# A nanobody against an archaeal hemerythrin-like protein

The surface this nanobody covers is mostly one face of a helix, where small and hydrophobic side chains sit beside a pair of aspartates. It extends into the loop that follows and onto neighboring helices. The target is a hemerythrin-like domain-containing protein from Archaea. All structures and outcomes here are computational predictions, and none has been measured in an experiment.

Target sequence: MKPRDLPIKELIEKLKEEHASLPAIIDDAVITYKTGNLSGAFPVIAEVRETLSQHIIDEESVLLKLLIEKIGKEASEPYIKILQEHTKIMKLVEQSVESTYTGWTETEPNLNLLKETLAQHHKQEEDELFPKVLSLL

Starting nanobody: QVQLVESGGGLVQAGDSLRLSCAASGRTVIFGTMGWFRQAPGKERERVASINESGSITDYADSVKGRFTISRDNAKRTLYLQMNTLKPEDTAVYYCAALDPDWDVYWGQGTQVTVSS

Numbering runs sequentially along each chain and follows no antibody scheme. Residues belong to the nanobody unless marked as the target's, and each step is compared with the best design so far.

## The three CDRs along the target helix

Step 1 combines T33K, D59Y and L99M. T33 in CDR1 rests on target D27, D59 in CDR2 lies near the like charges of target D28 and E47, and L99 in CDR3 covers target D27, V30 and I31. The trio ranks worse and is dropped. K33 forms a salt bridge with target D28 and a hydrogen bond to the backbone of target A24, Y59 makes little contact, and M99 keeps the leucine's partners. Elsewhere, some contacts appear, but R45 loses its hydrogen bond to the target T35 backbone, A97 leaves target I31 and W103 leaves target I26. Those losses may outweigh the gains, though no single swap can be blamed.

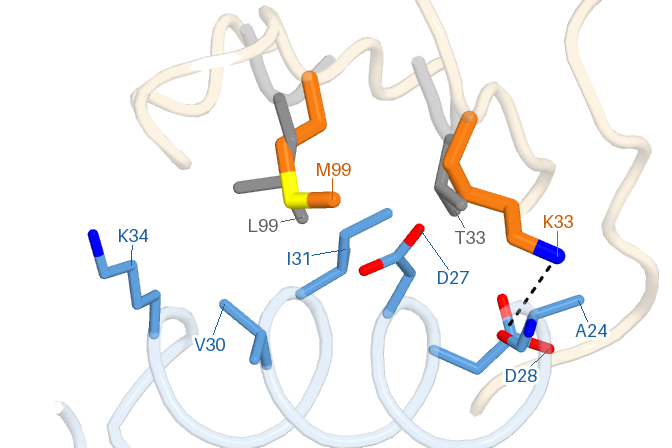
T33K and L99M near target A24, D27, D28, V30 and I31, with old side chains in gray, new ones in orange and target residues in blue. Only one of the repeated predictions is pictured each time, with dashes for its possible hydrogen bonds; the discussion ignores those that don't recur across predictions.

Step 2 makes V105H in CDR3, where the valine leans on target K34. This is predicted to impair binding severely, so valine stays. The variant has no reliable modeled pose, leaving it unclear what the larger, more polar ring disturbs in this background.

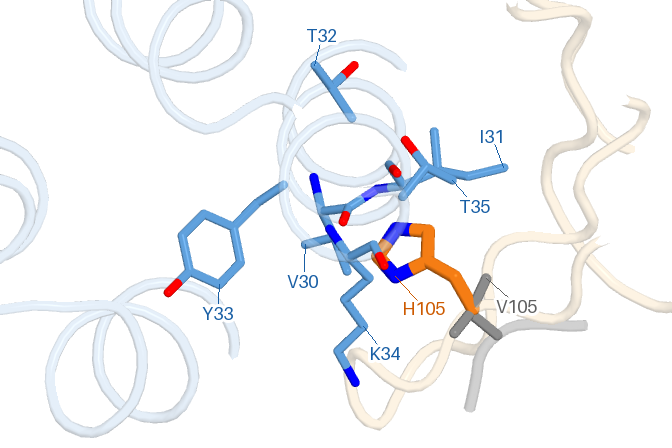
V105H overlaid on the earlier design's pose, beside target K34 and T35.

Step 3 changes CDR2 with S50Y, I57S and D59N. S50 hydrogen-bonds to target D28, I57 lies across target A20, S21 and A24, and D59 sits by the target's acids. The set is computed to be highly unfavorable and is discarded. No dependable complex emerges. Crowding at 50 and lost hydrophobic cover at 57 are both plausible causes.

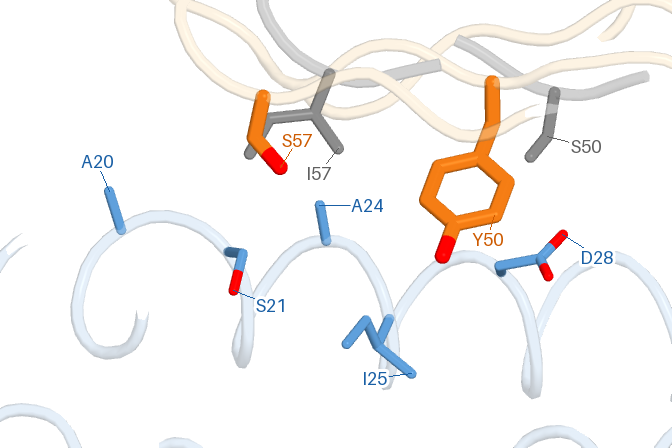
I57S and S50Y with target A20, S21, A24, I25 and D28.

In step 4, T33I replaces the threonine that touches target D27. It ranks far worse and is not kept. The binding geometry becomes uncertain. One possibility is that isoleucine, branched and larger than threonine, puts too much rigid bulk close to the backbone.

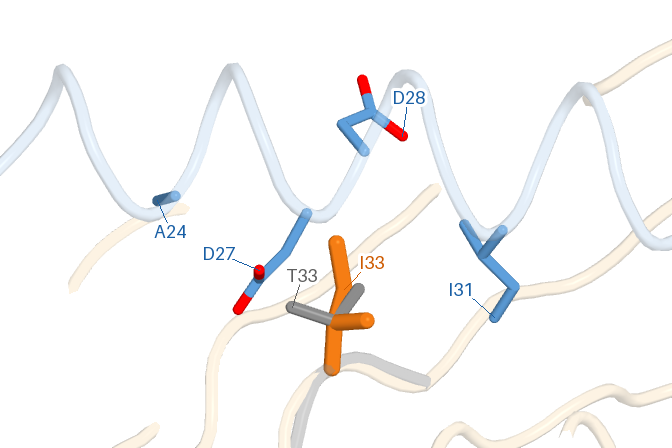
T33I placed on the earlier design's pose, near target A24, D27, D28 and I31.

Step 5 tries M34I, at a CDR1 residue that only grazes target I31. The swap is computed to be strongly unfavorable, and methionine stays. No convincing pose is found, and so faint a contact explains little. This position usually points into a nanobody's core, so the branched side chain may disturb the loop's support.

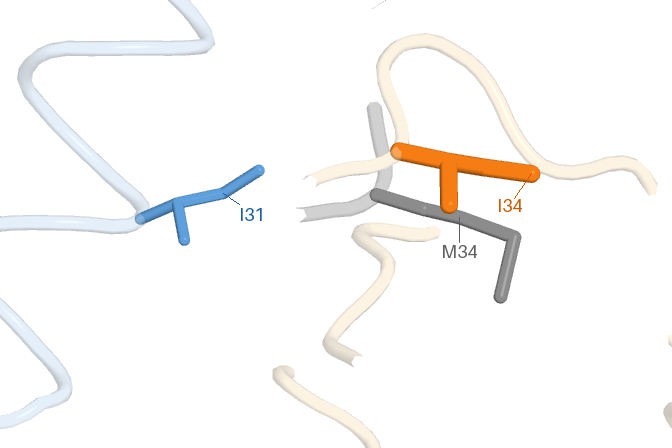
M34I and target I31.

## CDR1 and CDR2 near the target's aspartates

Step 6 is G32S, at a CDR1 glycine with no consistent target contact. Predicted binding is essentially unchanged, and the swap is not adopted. The serine just brushes target D27.

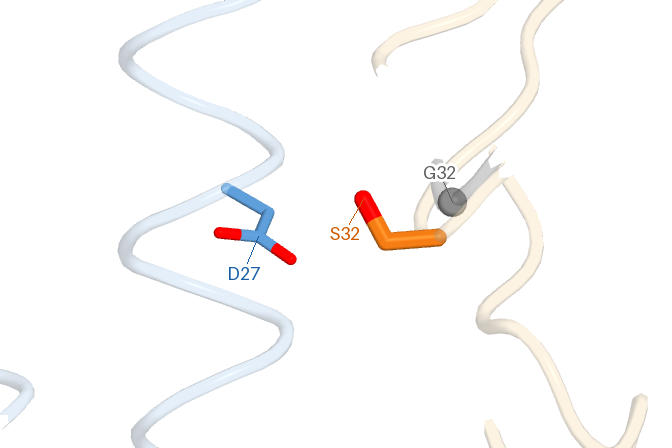
G32S next to target D27.

Step 7 pairs I57V with D59A, shortening both the residue on target A20, S21 and A24 and the acid near target D28 and E47. The pair ranks worse and is set aside. Its pose is unresolved, but removing the like charge is evidently not enough here, perhaps because valine covers less of the helix.

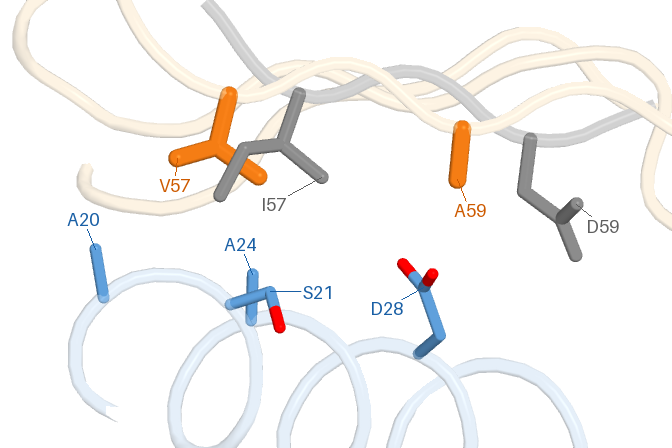
I57V and D59A with target A20, S21, A24 and D28.

Step 8 brings together T33M, I57Y and L99I. The outgoing T33 touches target D27, I57 touches target A20, S21 and A24, and L99 touches target D27, V30 and I31. This combination is predicted to improve binding, and all three swaps carry forward.

M33 now spreads over target A24, D27, D28 and I31. Y57 shifts along the helix to target A24, I25 and D28, and hydrogen-bonds to that aspartate, while I99 holds target D27 and I31. A flexible, uncharged chain and a ring with a polar tip seem well suited to this mixed surface, although the credit belongs to the set.

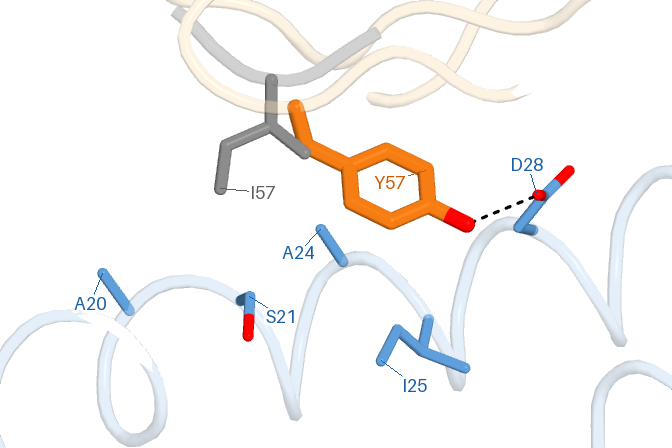
I57Y against target A20, S21, A24, I25 and D28.

## CDR2 and the residues around target I31

Step 9 makes Y57M and A97L. Y57 lies on target A24 and I25 and bonds to target D28, while A97, at the base of CDR3, touches target I31. The variant ranks much worse and is rejected. It cannot be placed reliably on the target. Methionine lacks the tyrosine's ring and hydroxyl, and leucine may be too big for the alanine's space.

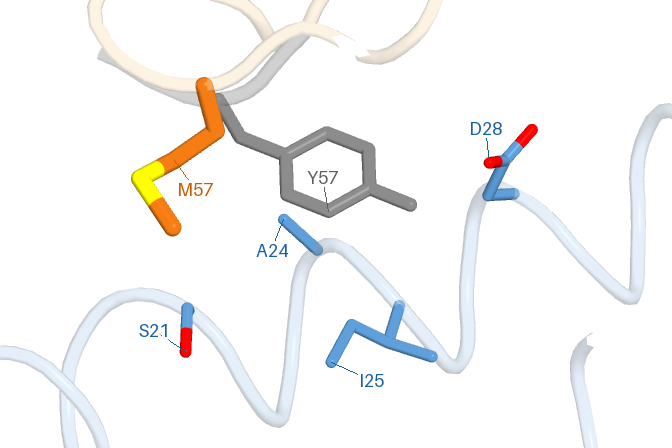
Y57M superposed on the earlier design's pose, with target S21, A24, I25 and D28.

Step 10 changes that same alanine against target I31 by itself, with A97R. A large loss of binding is predicted, so A97 remains. There is no trustworthy pose to inspect, but this result and the previous one both fit a tight spot with room only for a small side chain.

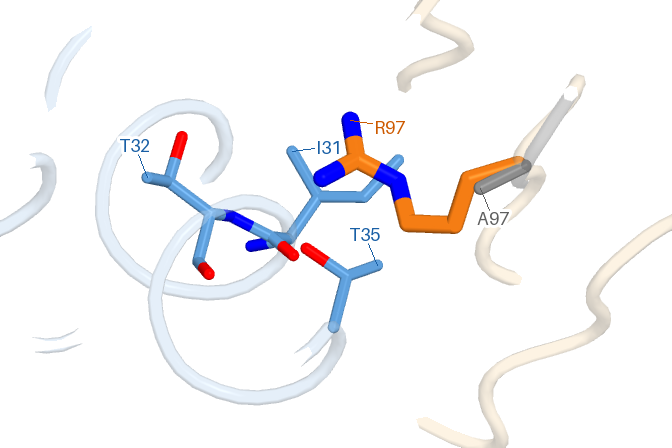
A97R laid onto the earlier design's pose, near target I31, T32 and T35.

Step 11 is Y57K, replacing the ring on target A24, I25 and D28. It is computed to be very unfavorable, and tyrosine is retained. The modeled placement is again unreliable. Lysine could in principle pair with the aspartate, but its charge apparently cannot replace the tyrosine's packing and hydrogen bond.

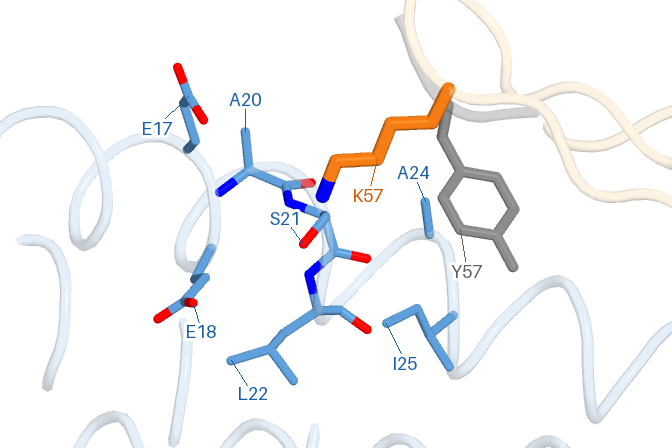
Y57K overlaid on the earlier design's pose, near target A20, S21, A24 and I25.

Step 12 combines N52L in CDR2 with A98I in CDR3. N52 makes only glancing contact with target A24, as does A98 with target I31. Together they rank far worse, and neither is kept. No clear pose results, and the old contacts offer little explanation. Either residue may matter more for loop shape than for touching the target.

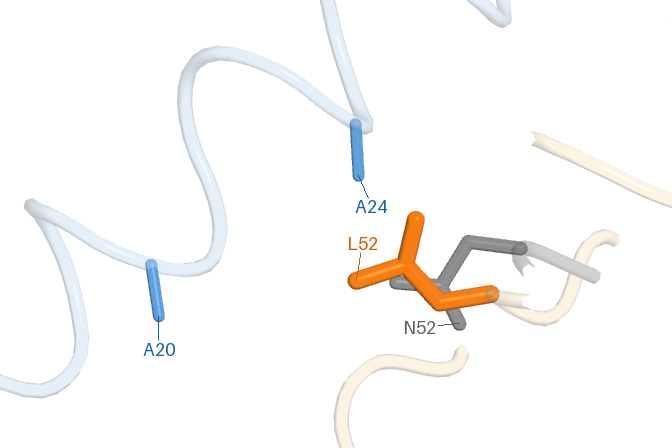
N52L with target A20 and A24.

Step 13 makes G35D and Y57F. G35 in CDR1 sits at the edge of contact with target I31, and Y57 supplies a hydrogen bond to target D28. The pair is predicted to impair binding greatly and is discarded. Without a credible pose, two explanations remain open: phenylalanine cannot make that bond, and aspartate puts a charge near a hydrophobic side chain.

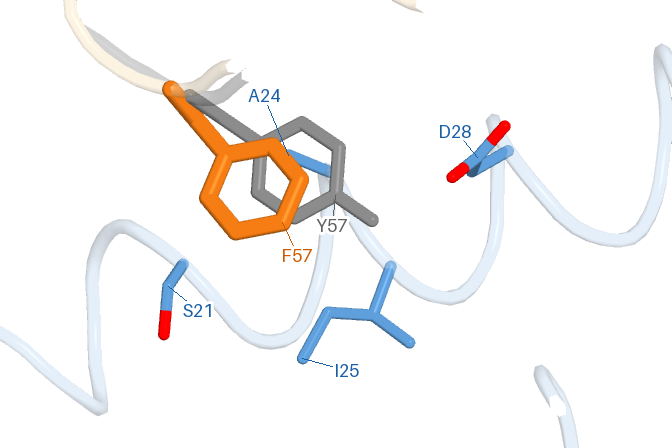
Y57F placed on the earlier design's pose, beside target S21, A24, I25 and D28.

## CDR3 and the rim of the interface

Step 14 returns to G32S, now with M33, Y57 and I99 in place. The glycine still has no lasting target contact. This time the swap ranks better and joins the best design so far. S32 again only skims target D27, so contacts do not explain the gain. Serine might steady CDR1 next to M33, which would fit its lack of effect in the earlier background.

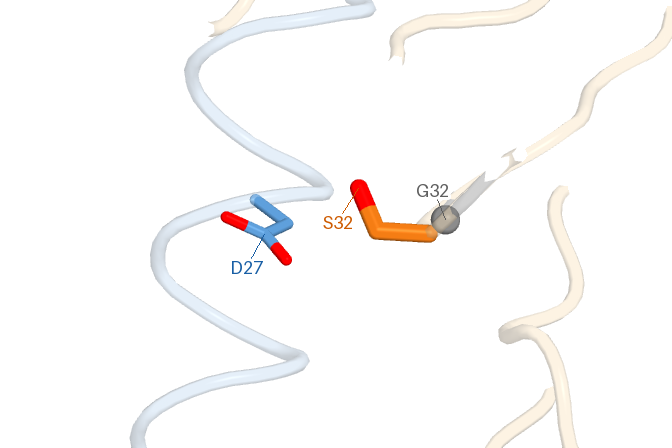
G32S beside target D27.

Step 15 pairs A98I with W103Y. A98 is marginally in touch with target I31. W103 in CDR3 nestles among target I26, V30, E108, L111 and N112, hydrogen-bonds to target D27, and bonds through its backbone to target K34. The variant is computed to be strongly unfavorable and is dropped. No well-defined complex is obtained. Tyrosine may fill the space between the helices poorly, but A98I also features in step 12 and could be responsible.

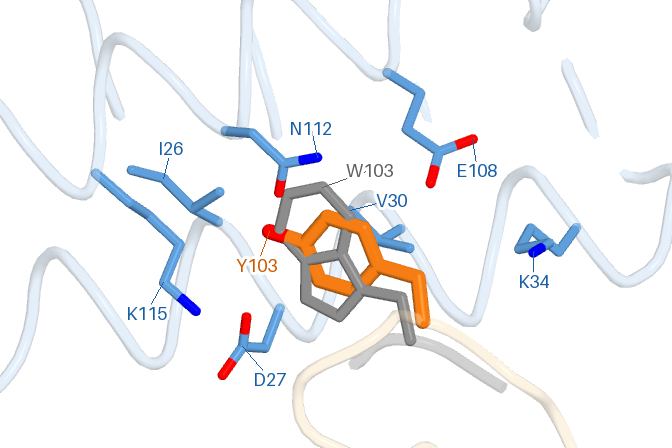
W103Y among target I26, D27, V30, K34, E108 and N112.

Step 16 combines D59R and V105H. D59 still faces the like charges of target D28 and E47, and V105 rests on target K34. The pair is predicted to improve binding, and both swaps are kept.

R59 forms a salt bridge with target E47, turning a likely repulsion into an attraction. H105 contacts target K34 and T35 and hydrogen-bonds to the threonine. Since V105H alone ranks far worse in step 2, its effect may depend on R59 or the other accepted swaps, or the arginine may be making up for it.

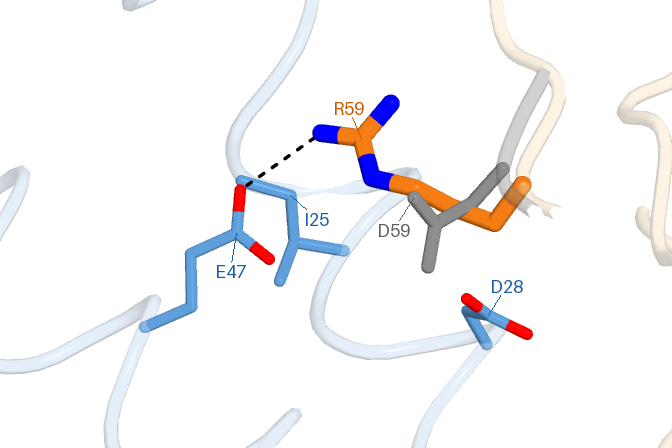
D59R with target I25, D28 and E47.

Step 17 tries R59E and I99V. R59 pairs with target E47, and I99 at this point covers target D27, V30 and I31. The result ranks much worse, so both residues stay as they are. Its pose is too uncertain to read, but glutamate would restore the like charge and valine would offer less hydrophobic surface.

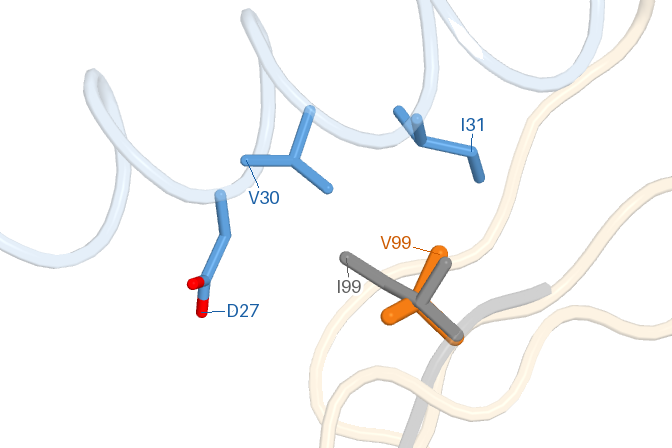
I99V superposed on the earlier design's pose, by target D27, V30 and I31.

## What this surface asks of a binder

The best design overall comes from step 16 and carries G32S, T33M, I57Y, D59R, L99I and V105H. It ranks far better than the starting nanobody, and its interface is modeled with confidence.

Final nanobody: QVQLVESGGGLVQAGDSLRLSCAASGRTVIFSMMGWFRQAPGKERERVASINESGSYTRYADSVKGRFTISRDNAKRTLYLQMNTLKPEDTAVYYCAAIDPDWDHYWGQGTQVTVSS

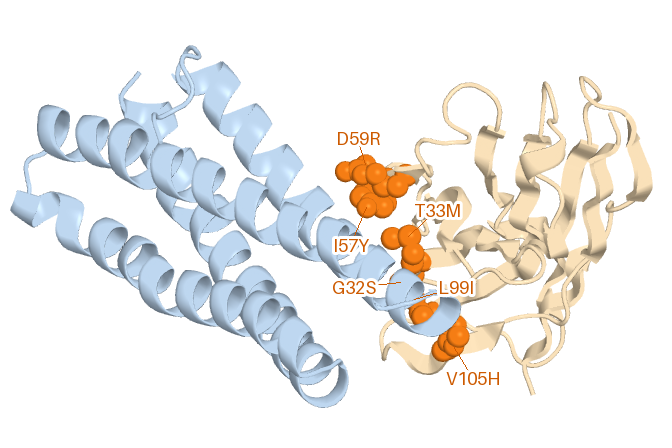
The whole final complex, with the target in pale blue, the nanobody in pale orange and the side chains that differ from the start as orange spheres.

The predictions favor hydrophobic cover around target I31, supplied by M33, F37, a small A97 and I99. Next to it, W103 spans the space between helices and bonds to target D27. Tryptophan is the supported choice there, although it is never changed alone.

On the acidic side, the models favor hydrogen-bond donors and well-placed positive charge. R47, S50 and Y57 converge on target D28, and R59 reaches target E47. Tyrosine at 57 offers both packing and a polar tip, and every variant that replaces it ranks far worse. At the end of the helix, E44 and R45 hold target N37, while R45 and H105 bond to target T35. Both H105 and S32 appear to depend on their background.

The predictions argue against large side chains at 97, isoleucine at 33 or 34, lysine at 57 and, less directly, an acid at 59. They also suggest caution with positions 35, 52 and 98, where variants that add bulk or charge rank far worse despite how little the original residues touch the target.